# Mutating a nanobody against a bacterial rhodanese domain-containing protein

Target: MTYSGDIPVSDAWVRLRDNPKAVLVDCRTRAEWNFVGVPDITSLGKQTVFVEWVDYPNGARNPHFVDELRAAGLTDDDEVLFLCRSGQRSIGAAEAATAAGFQSAFNISDGFEGATDAEGHRGGAGWRAESLPWRQP

Starting nanobody, numbered sequentially: QVQLQESGGGLVQAGGSLRLSCAASGNIFGIDIMGWYRQAPGKEREFVAGIYGSRTKYADSVKGRFTISRDNAKNTVYLQMNSLKPEDTAVYYCAAEQDPPYRYYWGQGTQVTVSS

The predicted pose of the binder on its target:
Amino acid sequence: MTYSGDIPVSDAWVRLRDNPKAVLVDCRTRAEWNFVGVPDITSLGKQTVFVEWVDYPNGARNPHFVDELRAAGLTDDDEVLFLCRSGQRSIGAAEAATAAGFQSAFNISDGFEGATDAEGHRGGAGWRAESLPWRQP
Amino acid sequence: QVQLQESGGGLVQAGGSLRLSCAASGNIFGIDIMGWYRQAPGKEREFVAGIYGSRTKYADSVKGRFTISRDNAKNTVYLQMNSLKPEDTAVYYCAAEQDPPYRYYWGQGTQVTVSS
């Protein structure tokens, strides 16, 4: 099993609301957090965990990804929901977490902004398109 | 494949101004976040300024002196550097993020040297 599966953002919201062990991990870059915005799950009494999947500045995979998840307090029995921009990078994040012993690692397939359409526009899917809470830091 | 080409670096006296340019070429579809970073000798590369749509952000050390702007028709990002100080001396790198697929690009860098 390479990871626990793909879920849409609406399912991720329900899990975060209903499961005390559900944790949202935003695995985008610091630039994306600063410029695009971040999810805001404080209305559910939770804080988003921010751990970059891609290591700055070279654009390579973060070799400390799993260590940083654990340093943020995540344990193997947490239900970890990985969010990136369009649901591609977070597959790799979910696979790495599963290989490290996390029992429930999911990819949020719609991402924060969704994929680009044929004209290069975003906004047809994802956290923001579903009007889930988010903020500009 | 995207290529980023910086220009506009050089030697300038303290208090002077320079304008850096970064032109993006190639398969530029999906590039939206662009920015400037700098690296002084013996230091780590640090953020200077970034732009995404109409949003801009600056490192504290350059706020009020540097301005980032973008010409979407030319796929070019500019850094106007005013009131330059010797501590601004560094190689300045342009960077861009592309998705999909996710890729991160750096230019080759342009030297800025500010003499006292």

All structures and binding effects described here are computed rather than measured.

## G50I+D99R+Y102L

In the nanobody, G50 grazes target F35, while Y102 rests against target T29, V54 and R89. Binder D99 hydrogen-bonds to target S86 and holds target R122 through a salt bridge and a backbone hydrogen bond. The mutant is predicted to bind far more weakly, and its placement is uncertain. Arginine at 99 may repel R122, but the three effects cannot be separated.

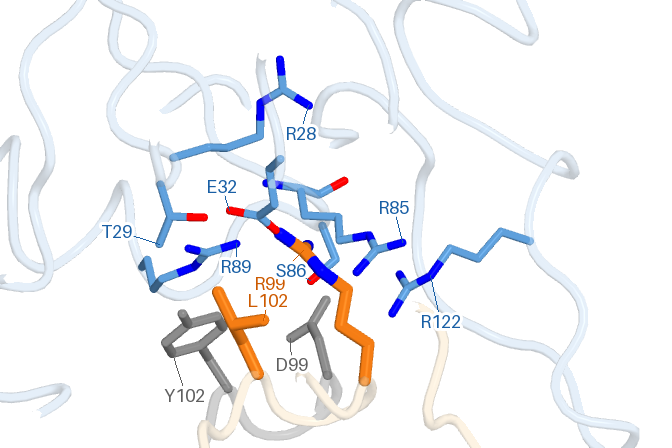
D99R and Y102L overlaid on the parent's pose near target T29, R89 and R122, with old side chains gray, new ones orange and target residues blue. The close-ups each come from a single predicted structure, whose polar contacts are dashed; some don't hold up in repeat predictions, and the text doesn't count them.

## I51M

Binder I51, in CDR2, makes only glancing contact with target F35. Methionine performs about equally in silico and is not kept. It remains just as peripheral, which probably explains the indifference.

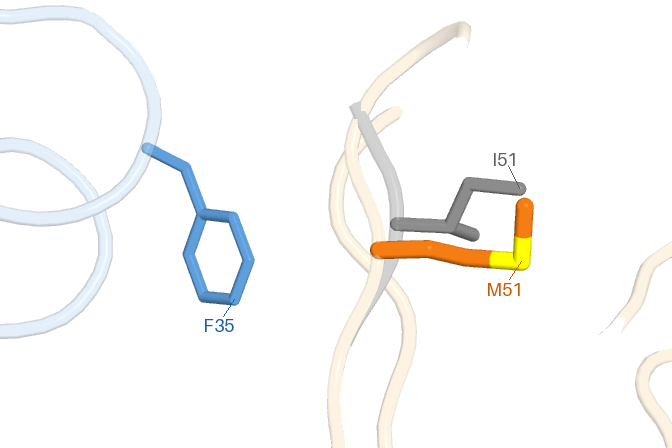
I51M beside target F35.

## D99A

This mutation removes the CDR3 carboxylate that sits by target S86 and pairs with target R122. It is expected to hurt. No reliable complex emerges, but alanine cannot form a salt bridge, a likely cause of the loss.

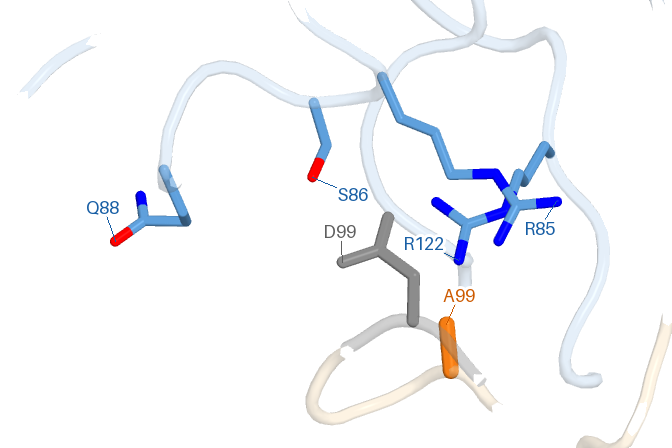
D99A among target R85, S86, Q88 and R122.

## Y102D

The CDR3 tyrosine covers target T29, V54 and R89. With aspartate, the mutant underperforms in silico, and its contacts cannot be assigned. Any attraction to R89 apparently fails to replace the ring's broad surface.

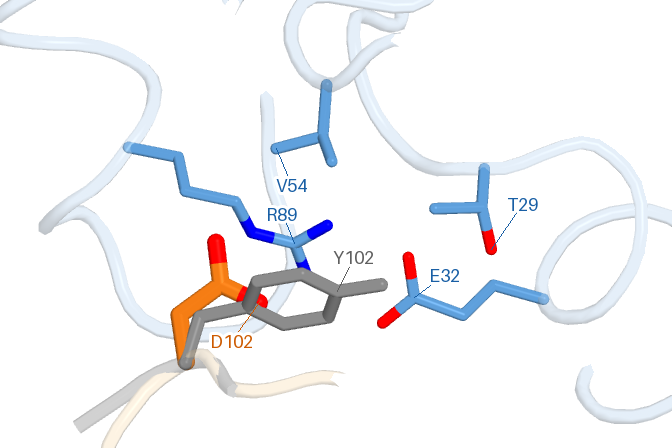
Y102D overlaid on the parent's pose near target T29, V54 and R89.

## K57F

Binder K57, in CDR2, lies along target N34 and F35 and hydrogen-bonds to the backbone of target P137. Weaker binding is predicted for phenylalanine. The geometry is uncertain, but the ring cannot donate that hydrogen bond, which may explain the decline.

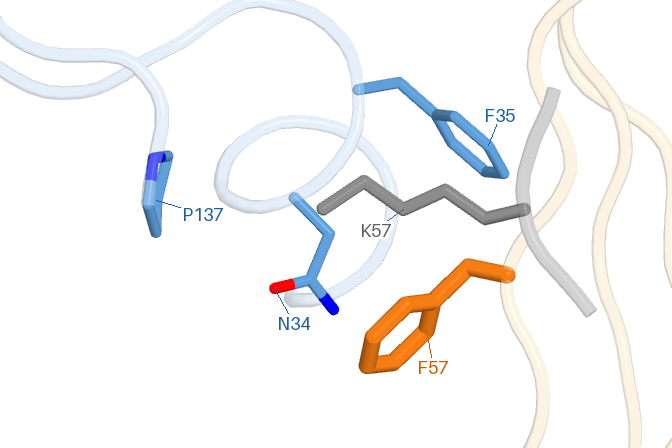
K57F near target N34, F35 and P137.

## I33L

In CDR1, I33 nestles against target A31 and E32. Leucine is expected to hurt, and gives no dependable structure. Since these side chains are similar in size and hydrophobicity, the position of the branch probably matters.

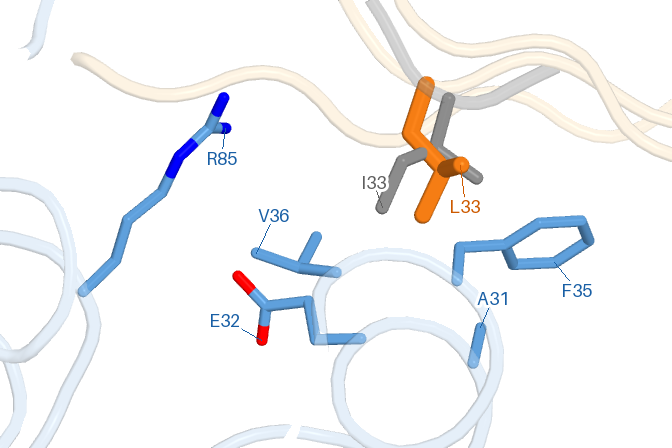
I33L near target A31, E32 and F35.

## F29I+K57R+E97D

The parent is still the starting nanobody. Its F29 touches target G120, its K57 meets target N34, F35 and P137, and its E97 hydrogen-bonds to target T29 near the like-charged target E32. This mutant is predicted to bind far more tightly and becomes the parent.

Binder I29 retains the G120 contact, and R57 adds a hydrogen bond to the backbone of target N34. Binder D97 leaves T29 and forms a salt bridge with target R85, although E32 remains close. Arginine's extra donors and the repositioned carboxylate are both plausible contributors, but no mutation can be credited alone.

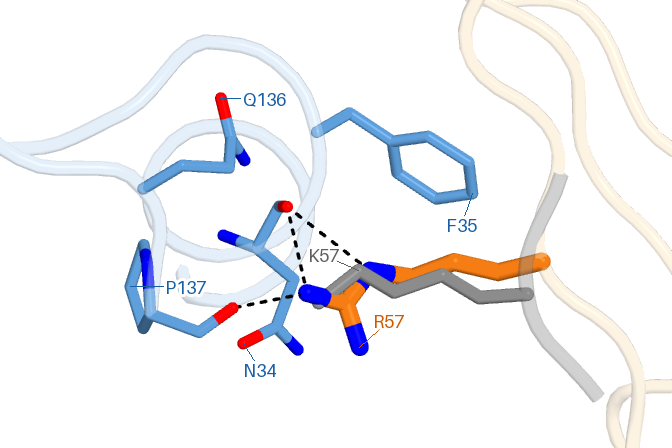
K57R beside target N34, F35, Q136 and P137.

## T56I+R57N+D99L

Binder T56 skims target F35, R57 bonds to the target backbone at N34 and P137, and D99 engages target R85, S86 and R122. In silico, the mutant underperforms by a wide margin and cannot be placed reliably. Leucine forfeits the salt bridge, as in D99A, and asparagine may be too short to replace arginine. Their separate costs are unknown.

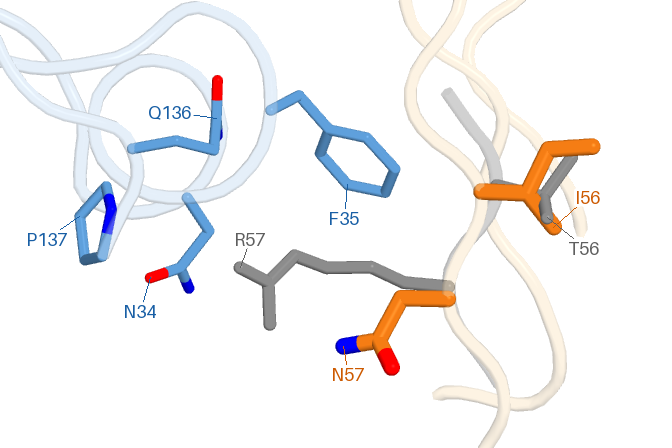
R57N and T56I overlaid on the parent's pose near target N34, F35 and P137.

## Y104H

In CDR3, Y104 leans on the target loop bearing Y56, P57 and G59. Histidine is expected to hurt greatly. Of these contacts it keeps only P57, and binder D97 loses its salt bridge to target R85. The more polar ring probably suits this largely nonpolar patch poorly.

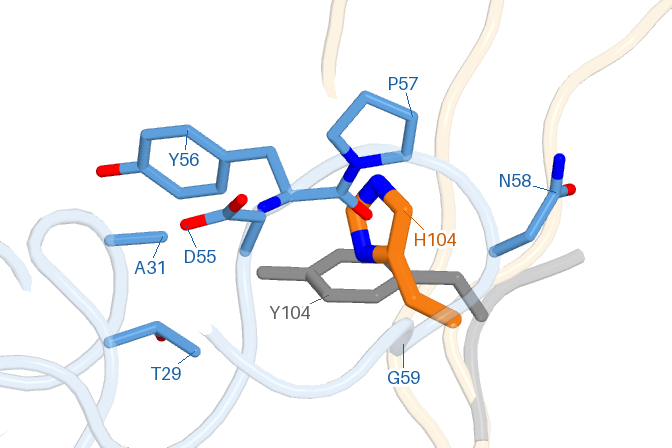
Y104H beside target Y56, P57 and G59.

## G50L

Lacking a side chain, binder G50 scarcely reaches target F35. The leucine mutant is predicted to bind more weakly. L50 does settle against F35, but binder I33 loses contact with target A31, and binder R55 approaches the like-charged target R128. The added bulk seems to disturb its neighbors.

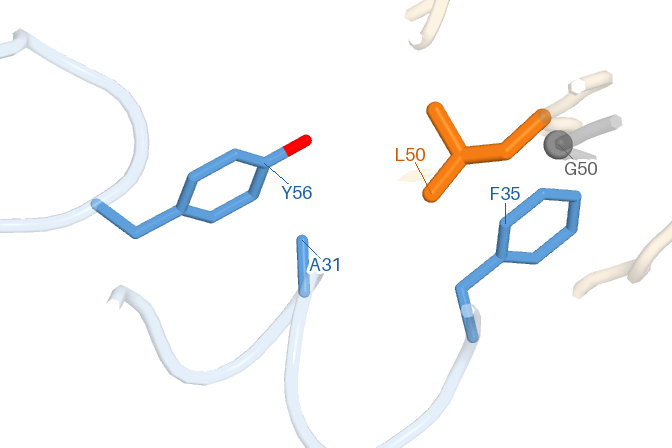
G50L near target A31, F35 and Y56.

## I33F+Y102F+Y104F

Binder I33 contacts target A31, E32 and F35. Of the CDR3 tyrosines, Y102 covers target T29, V54 and R89, and Y104 meets target Y56, P57 and G59. The combination underperforms in silico.

Binder F102 keeps its partners, F104 trades target P57 for N58, and F33 gives up target A31 and E32 while reaching Y56. A poor fit at 33 would agree with I33L, though the lost hydroxyls could also contribute.

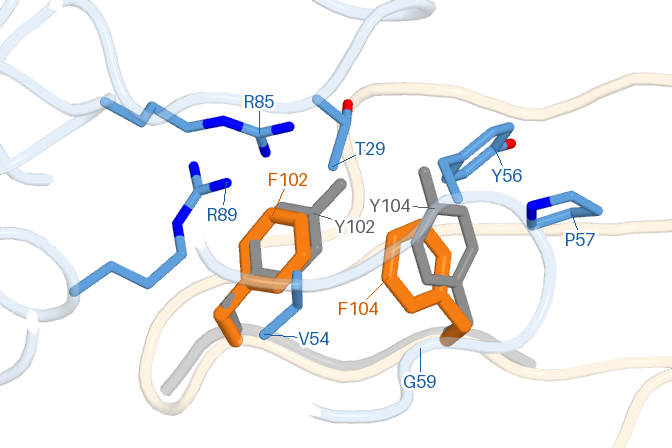
Y104F and Y102F near target T29, V54, Y56 and R89.

## Y104V

A small aliphatic side chain replaces the binder tyrosine that lies against target Y56, P57 and G59. Tighter binding is predicted, and the mutant becomes the parent.

V104 retains target Y56 and G59. Elsewhere, binder I29 gains contact with target T116, and binder P100 with target Q88. Taken with Y104H, this suggests that nonpolar contact matters more here than a ring, and that a compact residue lets the nanobody settle differently.

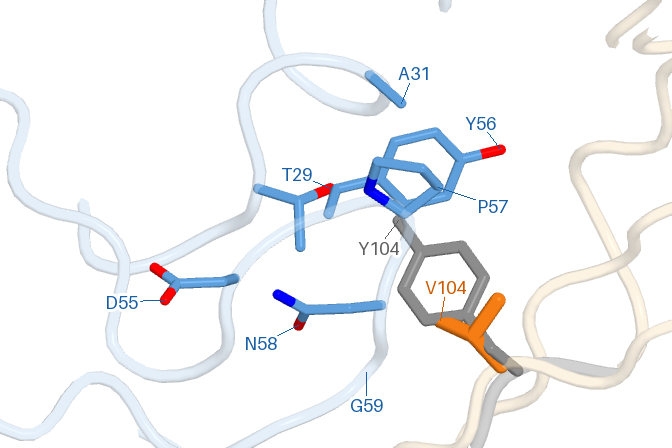
Y104V beside target Y56, P57 and G59.

## T56N

Binder T56 sits at the fringe of target F35. Predicted binding is essentially unchanged with asparagine, so the parent stays. N56 makes no persistent target contact, suggesting that this position contributes little.

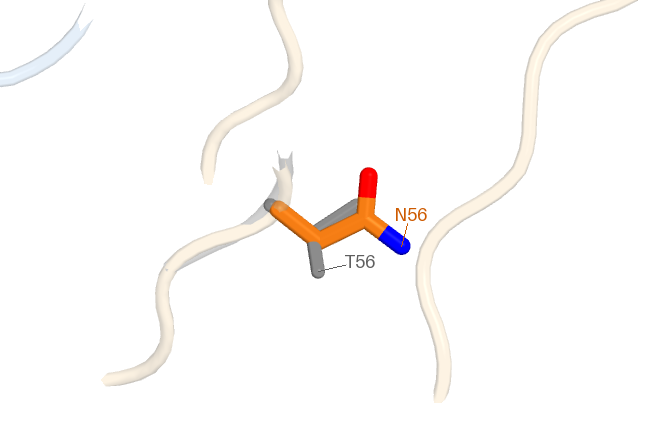
T56N, with no target residue close enough to be drawn.

## Y52D

In CDR2, Y52 presses against target F35 and V36 and hydrogen-bonds to target E113. The mutant is predicted to bind much more weakly. Aspartate loses these interactions and puts a negative charge near E113, while CDR1 loses contacts with target T116, G120 and R122. Lost packing and repulsion probably act together.

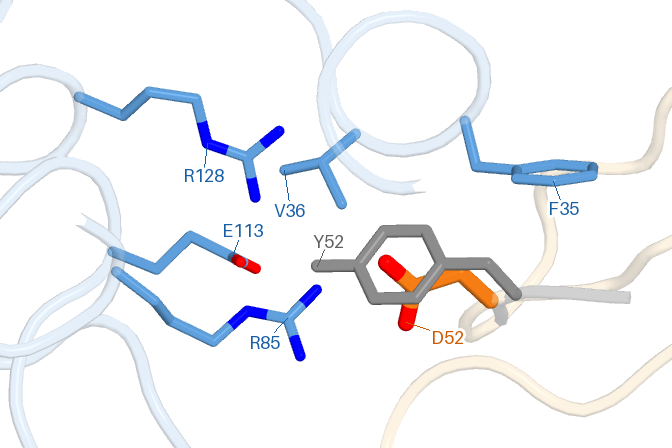
Y52D near target F35, V36 and E113.

## R55M

Binder R55, also in CDR2, touches and hydrogen-bonds to target Q136. Methionine outperforms it in silico and is kept. M55 gives up the hydrogen bond but contacts both Q136 and target F35, and binder F47 also meets F35. A fuller nonpolar enclosure of that ring likely outweighs the lost bond.

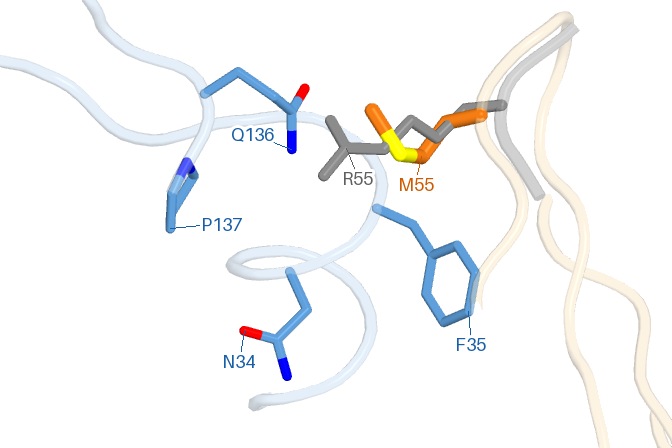
R55M beside target F35 and Q136.

## F29I+R55M+K57R+E97D+Y104V

The best design overall carries these five mutations and is predicted to bind far more tightly than the starting nanobody, with a confidently modelled interface.

Its sequence: QVQLQESGGGLVQAGGSLRLSCAASGNIIGIDIMGWYRQAPGKEREFVAGIYGSMTRYADSVKGRFTISRDNAKNTVYLQMNSLKPEDTAVYYCAADQDPPYRVYWGQGTQVTVSS

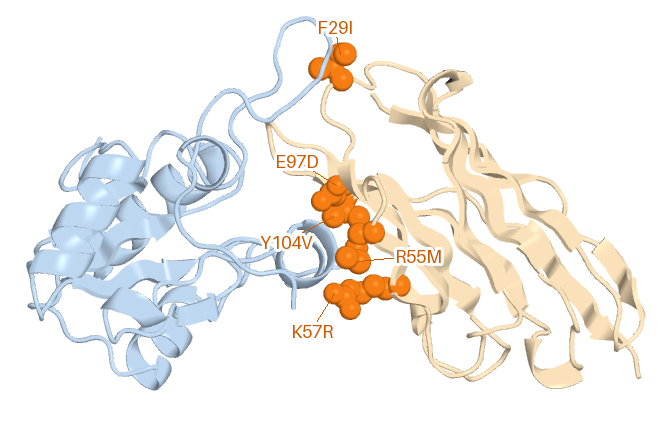
The whole final complex, with the target pale blue, the binder pale orange and the mutated side chains as orange spheres.

## What the target wants from a binder

Around target F35, the predictions favor well-fitted hydrophobic side chains: binder I33, F47, M55 and Y52, the last also bonding to target E113. They favor a long hydrogen-bond donor at binder 57, facing the target backbone at N34 and P137. Target R85 and R122 are matched by binder D32, D97 and D99, although only D99 is tested alone.

In CDR3, the models prefer tyrosine to aspartate at 102 and a compact nonpolar residue at 104, which shares the target's Y56 loop with framework Y37 and W106. They disfavor acids at binder 52 or 102, loss of the acid at 99, histidine at 104, phenylalanine at 57, and leucine at 33 or 50.